Student: The target is a DUF3168 domain-containing protein from Sphingomonadaceae: MSAELAVRGAVLAALKGDAALMDRLNGLFEFAPARASPPYAVLGECLGSDWGAKDVEGRELRLTISLHDAGETPGRLAPAMARIDPAVRSVADAGEGWRVVTARLVRSRVARAGGREQSGWQAVMDYRLRAVREG

The starting design is a 73-residue minibinder: EEKEEALELLEELAELAEEFYAEYGEEYGLSFIKENEDNPTYEYEEKNGNSKGFPIMLAAIEIYEEAEKLKKQ

A model of the two together, with the target as the first chain:
């Protein structure tokens, strides 16, 4: 199994296993839902490139998590983001021989949901992870 | 009153956060866009290995939220 799939699956499991996070969400989705009850989160695709040394097989991974709420304030997003970050950082053994050695939140944004649909808030959390193959 | 005093303090904290963004935001990778008081945009980008901006962004959002709650009571 690729690092991308293994790490994404491990991140998904870590997020779903965080009761404090899941109590704040009506859903955590792997694909943008056509309709969902806010607040909800979407785990984006995991994209990777070669990273490592001649004798160390590694992948550099990019993973985006978004949160969506329909309220008048971002008040439900910040506490959820505070739970997401440690959950993502807790991933070490991703299974399938992959181990996450670093996880960094490289960018985040909280803003009013744009466009003609001016009722809600969106947060985005962009992660860079690096994983190595054990064994 | 106690509620009125708490709201005043929270609004002062929000203003200090905005001043922090203006003076030190670049160092912490923070930016704050406020075209009007109801629609702020909070951004964070890690710079020079400094990750402390993210919890600062979350704290600013929560301070703003608590001030808004008190105004509605």
């Amino acid at each position: 199994m690729s690092a991308e799939l293994a790490v994404r699956g491990a991140v998904l499991a870590a997020l779903k296993g965080d009761a404090a996070l899941m109590d704040r969400l009506n859903g955590l989705f792997e694909f943008a839902p056509a309709r969902a009850s806010p607040p909800y989160a979407v785990l984006g695709e995991c994209l990777g490139s070669d990273w490592g040394a001649k004798d160390v097989e590694g992948r550099e991974l990019r993973l985006t998590i978004s949160l969506h709420d329909a309220g008048e304030t971002p008040g439900r997003l910040a506490p959820a983001m505070a739970r997401i970050d440690p959950a993502v950082r807790s991933v070490a053994d991703a299974g399938e021989g992959w181990r996450v050695v670093t996880a960094r939140l490289v960018r985040s944004r909280v803003a009013r949901a744009g466009g003609r649909e001016q009722s809600g808030w969106q947060a985005v959390m962009d992660y860079r992870l690096r994983a190595v193959r054990e064994g | 009153e106690e509620k009125e005093e708490a709201l005043e303090l929270l609004e002062e904290l929000a203003e200090l956060a905005e001043e922090f963004y203006a003076e030190y935001g670049e160092e912490y990778g923070l930016s704050f866009i406020k075209e009007n008081e109801d629609n702020p945009t909070y951004e964070y980008e890690e710079k020079n290995g400094n990750s402390k901006g993210f919890p600062i962004m979350l704290a600013a959002i929560e301070i703003y939220e608590e001030a808004e709650k008190l105004k509605k009571q």

How does it sit?

Tutor: Every structure here is a model, and each gain, loss or lack of change in binding is calculated rather than measured. The binder's second strand pairs with a target strand, Tyr42 making backbone hydrogen bonds with target Val110 and Tyr44 with target Ser108. Its second helix lays Phe54, Leu58 and Ile61 against a neighbouring patch that includes target Pro74, Ala78, Met81 and Leu105.

Student: What does the binder mutation T41S do?

Tutor: Thr41, in the pairing strand, rests against target Arg109 and Ala111. Serine is predicted to be tolerated, with no real change. It keeps the Ala111 contact and loses Arg109, so threonine's methyl group seems to add little. The working design, the best so far and the basis for each variant, stays as it is.

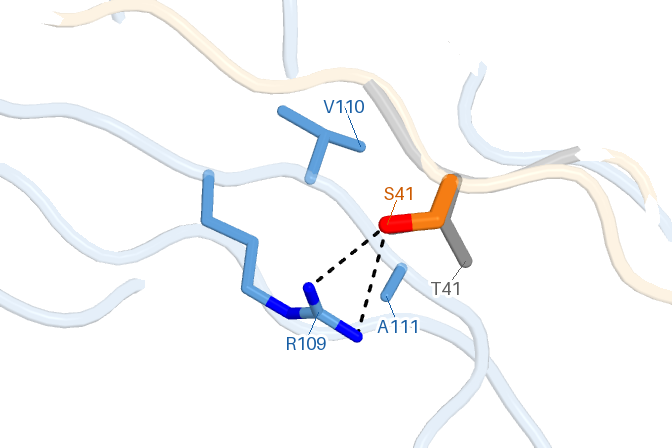
T41S is shown by target Arg109, Val110 and Ala111, with the old side chain gray, the new one orange and target residues blue. Each close-up shows one of several predicted models, with close polar atoms joined by dashes; some don't hold up in repeat predictions, and the text doesn't count them.

Student: What about E46N?

Tutor: Glu46, in the loop after that strand, forms a salt bridge with target Arg104 and a backbone hydrogen bond with target Val106. Predicted affinity falls sharply, and the variant cannot be placed reliably on the target. Asparagine is shorter and uncharged, so it may be unable to anchor this end of the strand.

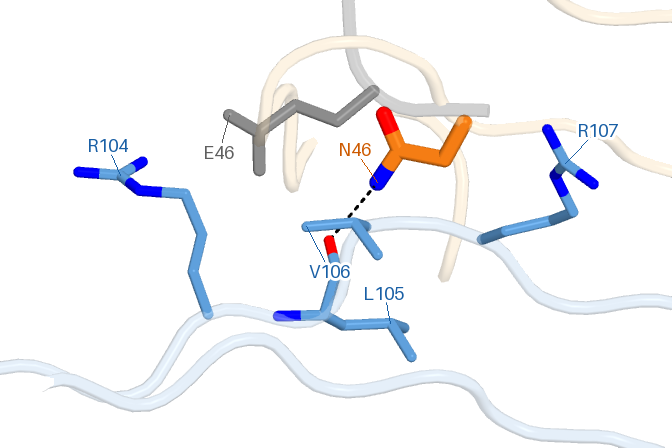
E46N is shown with target residues Arg104 to Arg107.

Student: And E65S?

Tutor: Glu65, on the second helix, lies against Thr73 and Gly75 in a target loop. This mutation is expected to enhance affinity greatly. Ser65 still touches Thr73 and now hydrogen-bonds to the Gly75 backbone, while binder Glu62 gains contact with target Ala78. A short hydroxyl side chain probably fits this close approach better than a long, charged one. E65S enters the working design.

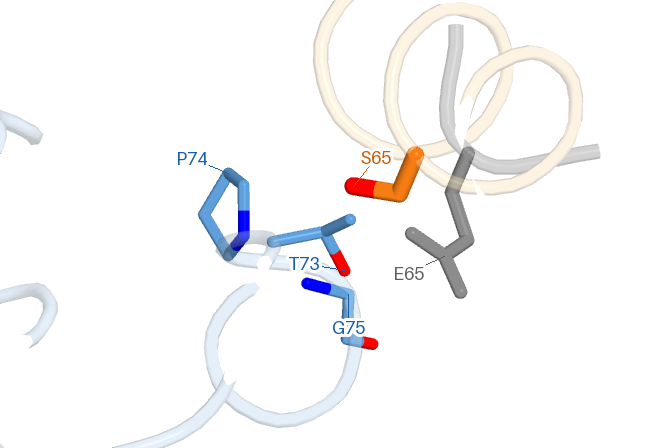
E65S is shown beside target Thr73, Pro74 and Gly75.

Student: How does M57F fare?

Tutor: Met57, on the same helix, only grazes target Met81, Ser108 and Val110. Phenylalanine is predicted to be damaging. The ring sits against Met81 and Ser108, and binder Glu46 gains a salt bridge with target Arg89, but binder Tyr44 and Phe54 lose side-chain contact with Ser108, and Phe54 also leaves target Met125. The rigid ring likely crowds its neighbours.

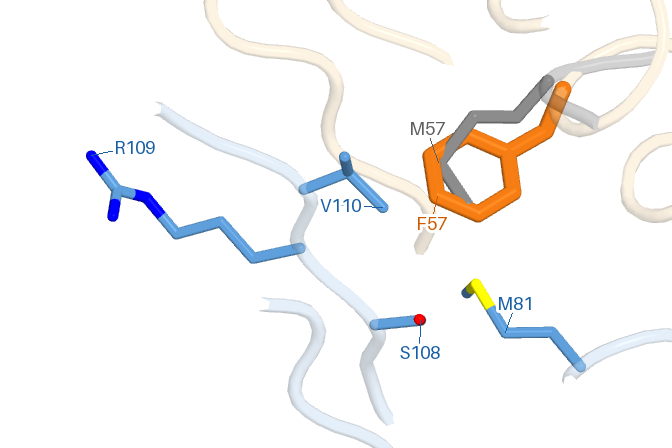
M57F is shown among target Met81, Ser108, Arg109 and Val110.

Student: What happens with P40V?

Tutor: Pro40, early in the pairing strand, leans on target Trp121. Predicted affinity rises. Valine touches the same tryptophan, and binder Glu68 loses contact with target Thr73, so the contacts don't explain the gain. Possibly valine, which favors strands, suits this backbone better. The working design now carries P40V/E65S.

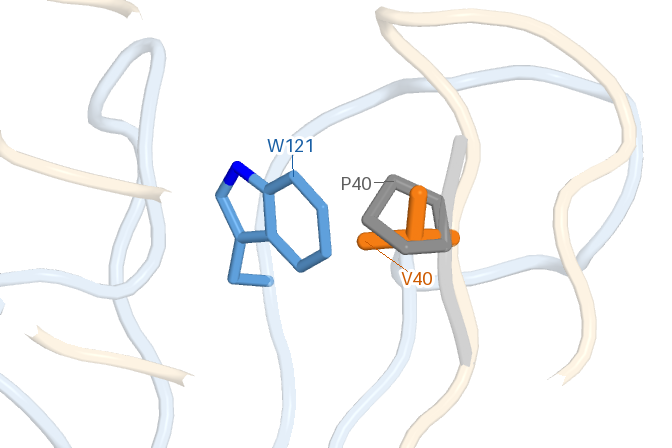
P40V is shown next to target Trp121.

Student: And K47V?

Tutor: Lys47 is a loop residue with no lasting target contact. Predicted affinity holds steady. Valine finds no partner either, although binder Tyr44 picks up target Arg107. Lys47 stays.

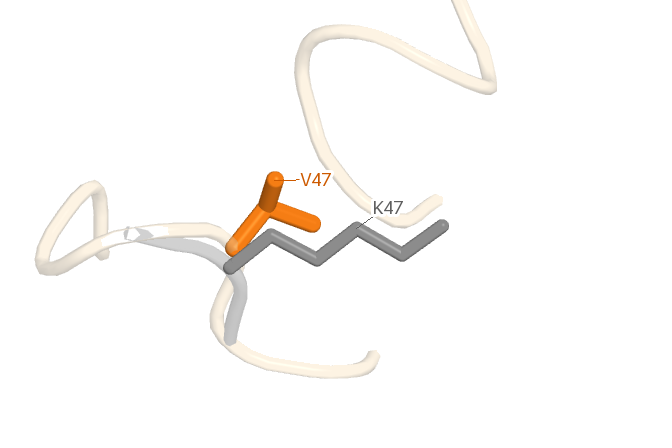
K47V is shown with no target residue near enough to draw.

Student: What does K69E do?

Tutor: Lys69, late in the second helix, just brushes target Thr73. The charge reversal is expected to make little difference. Glutamate touches Thr73 and hydrogen-bonds to it, but at this edge the bond may merely replace one with water. It is not kept.

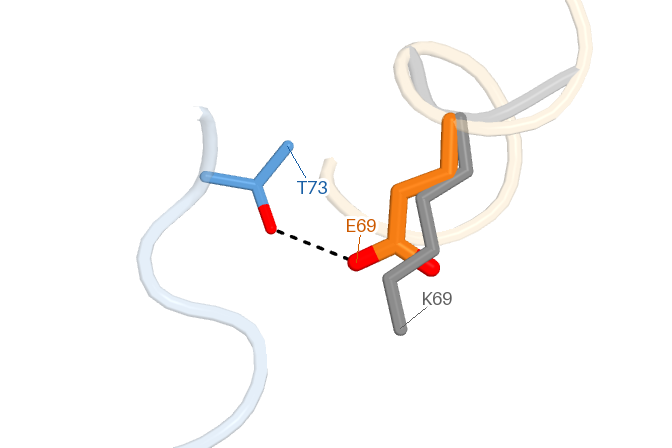
K69E is shown near target Thr73.

Student: How about E43D?

Tutor: Glu43, in the pairing strand, lies along target Arg109 and forms a salt bridge with it. Aspartate is predicted to be tolerated, without a gain. Both interactions survive, so the shorter acid evidently still reaches. The working design is unchanged.

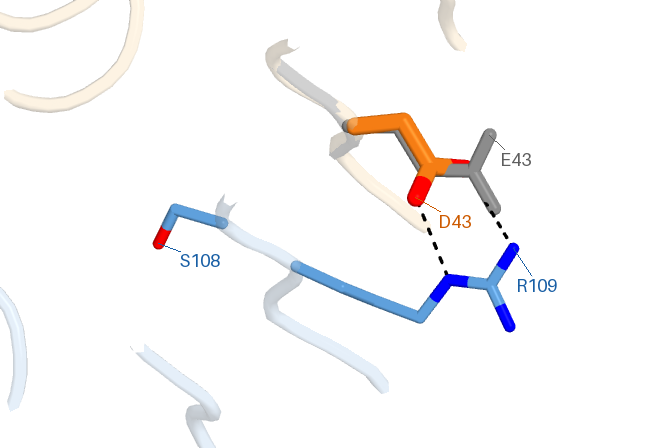
E43D is shown with target Ser108 and Arg109.

Student: And F54L?

Tutor: Phe54 reaches from the second helix to Met81 and Asp85 on a target helix and to Leu105, Ser108 and Met125 on the target's strands. Leucine is expected to reduce affinity. It retains only Asp85 and Leu105, suggesting that it is too small to fill the space the ring spans.

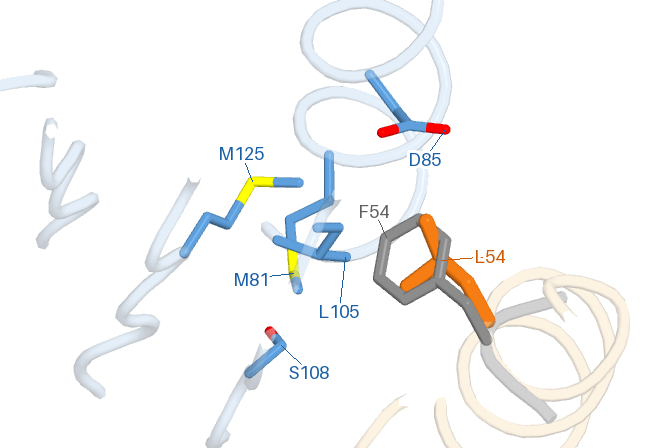
F54L is shown among target Met81, Asp85, Leu105, Ser108 and Met125.

Student: What comes of E62A?

Tutor: In the working design, helix residue Glu62 touches target Ala78. Predicted affinity is about the same with alanine. That contact disappears, and binder Asn39 gains a hydrogen bond to target Gln118. Glu62 stays, though its contact looks dispensable.

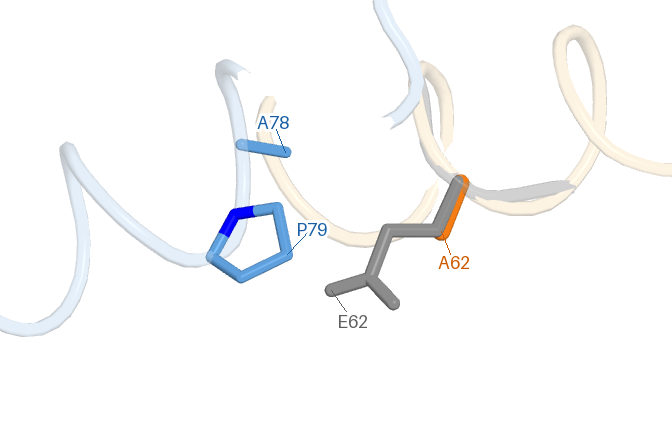
E62A is shown by target Ala78 and Pro79.

Student: What about V40Y?

Tutor: Val40 sits against target Trp121. Tyrosine is expected neither to help nor to hurt. It reaches target Pro74 as well as Trp121, but binder Tyr64 loses those same partners. One ring apparently just replaces another, and valine remains.

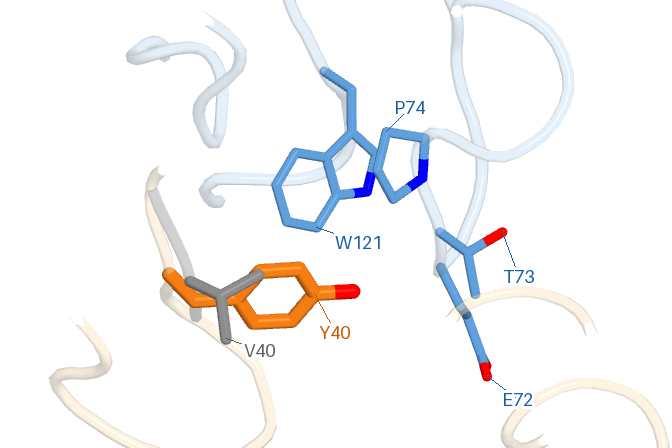
V40Y is shown with target Glu72, Thr73, Pro74 and Trp121.

Student: And T41K?

Tutor: Thr41 still contacts target Arg109 and Ala111. With lysine, predicted affinity falls. Only Ala111 remains in contact, and the strand's interactions rearrange: backbone bonding to target Arg112 passes from binder Asp38 to Glu37 and Val40, Glu43 loses its salt bridge, and Tyr44 loses side-chain contact with target Ser108. A long side chain may disturb the pairing, and positive charge near Arg109 could add to that.

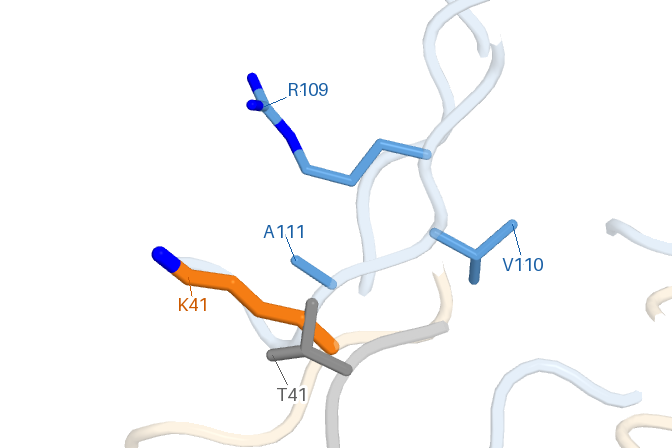
T41K is shown beside target Arg109, Val110 and Ala111.

Student: How does K69S do?

Tutor: Lys69 has only its glancing contact with target Thr73. Serine leaves predicted affinity essentially unchanged and is not adopted. It skims Thr73 too, which fits a peripheral position with little preference.

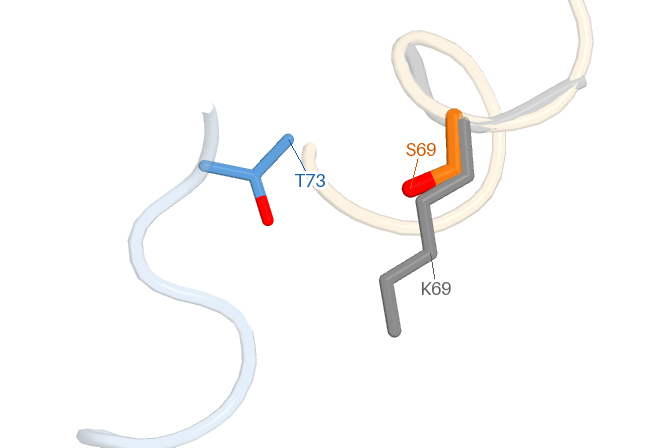
K69S is shown near target Thr73.

Student: And E45M?

Tutor: Glu45, at the end of the pairing strand, rests on target Arg107. The mutation is predicted to be tolerated, though no better. Methionine keeps that contact, while binder Glu43 loses its salt bridge to target Arg109. Charge seems unnecessary at position 45, but the working design keeps glutamate.

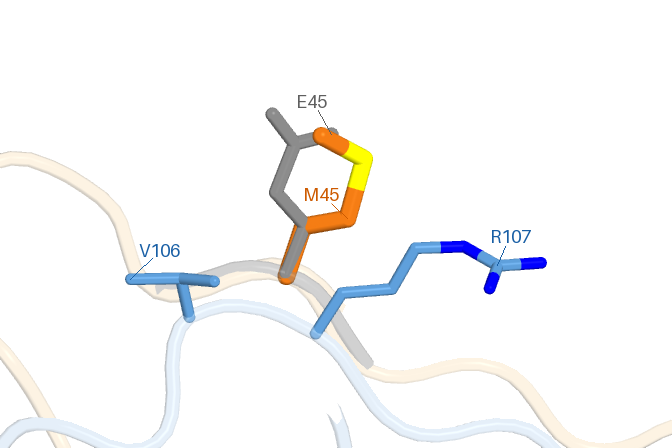
E45M is shown with target Val106 and Arg107.

Student: What does T41M do?

Tutor: It replaces the threonine lying against target Arg109 and Ala111, and it is expected to hurt. Methionine keeps both contacts, yet backbone bonding to target Arg112 again moves from binder Asp38 to Val40. Since methionine is uncharged and serine is tolerated, length is the likelier problem shared with lysine.

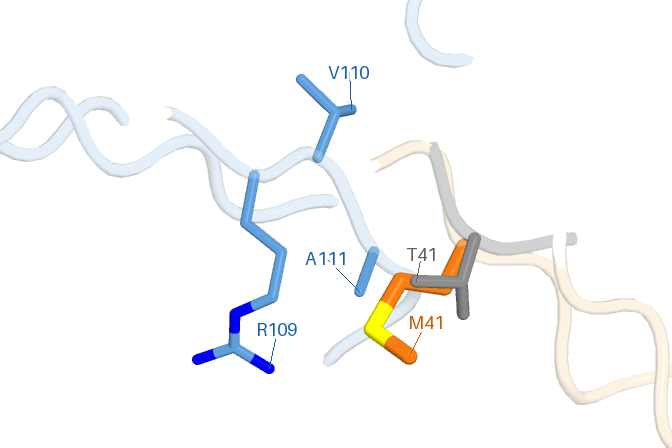
T41M is shown beside target Arg109, Val110 and Ala111.

Student: What about E46D?

Tutor: Glu46 holds target Arg104 by its salt bridge and target Val106 through the backbone. Aspartate is predicted to be severely damaging. The binder shifts on the target, and Asp46 has no stable contact. Negative charge alone is apparently insufficient: aspartate and asparagine are both a carbon shorter than glutamate, so reach probably matters.

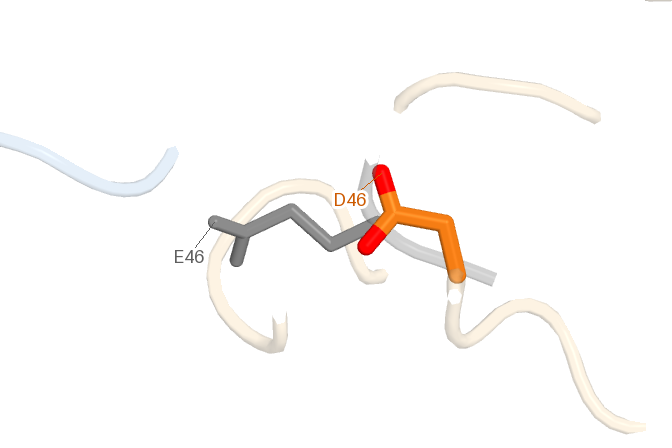
E46D is shown with the old binder laid onto the new pose and no target residue near enough to draw.

Student: And D38A?

Tutor: Asp38, in the loop before the pairing strand, hydrogen-bonds to target Arg112 through its backbone. Predicted affinity hardly moves. Alanine makes the same bond, as one might expect when the side chain isn't involved. Asp38 stays.

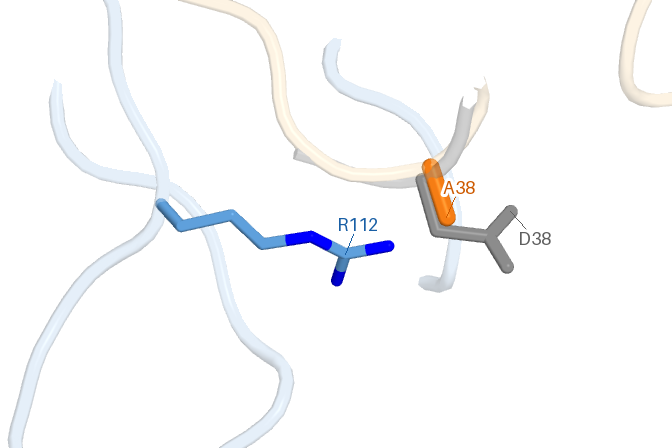
D38A is shown next to target Arg112.

Student: How does E43M fare?

Tutor: Glu43 has its contact and salt bridge with target Arg109. Methionine is predicted to be tolerated, with no advantage, and is not carried forward. It lies along the arginine without the salt bridge, which suggests that this charge pair contributes little or that the nonpolar contact compensates.

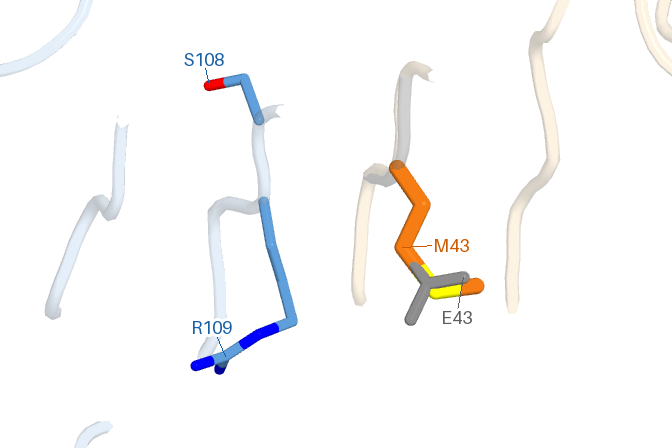
E43M is shown with target Ser108 and Arg109.

Student: Which design comes out best overall?

Tutor: The P40V/E65S design, with a confidently modelled interface and much higher predicted affinity than the start: EEKEEALELLEELAELAEEFYAEYGEEYGLSFIKENEDNVTYEYEEKNGNSKGFPIMLAAIEIYSEAEKLKKQ

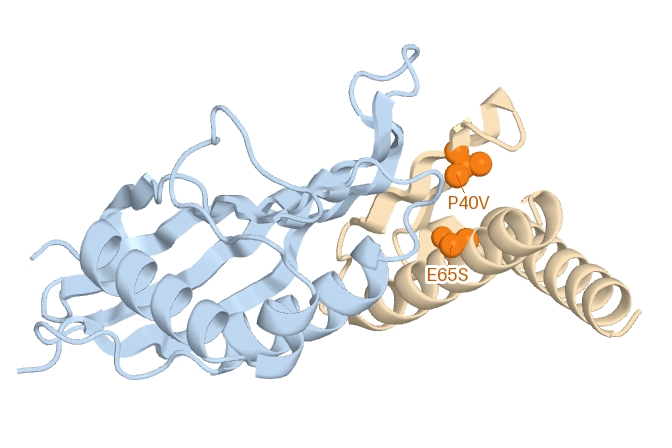
The final complex is shown with the target pale blue, the binder pale orange and the side chains changed by P40V/E65S as orange spheres.

Student: So what does this target want from a binder?

Tutor: The predictions favor a strand paired through binder Tyr42 and Tyr44, with valine or tyrosine at 40 against target Trp121, a small threonine or serine at 41, and a full-length glutamate at 46 reaching target Arg104. On the helix, they favor Phe54's large ring between the target's helix and strands, and a serine at 65 bonding to the target's Gly75 backbone. Leu58 and Ile61 add nonpolar contact, though they, like Tyr42 and Tyr44, are never varied here.

Binder positions 38, 43, 45, 47, 62 and 69 accept the substitutions tried, so a salt bridge or an extra hydrogen bond is not automatically valuable. The predictions argue against shortening Glu46, shrinking Phe54, placing a long side chain at 41, or wedging a ring in at 57.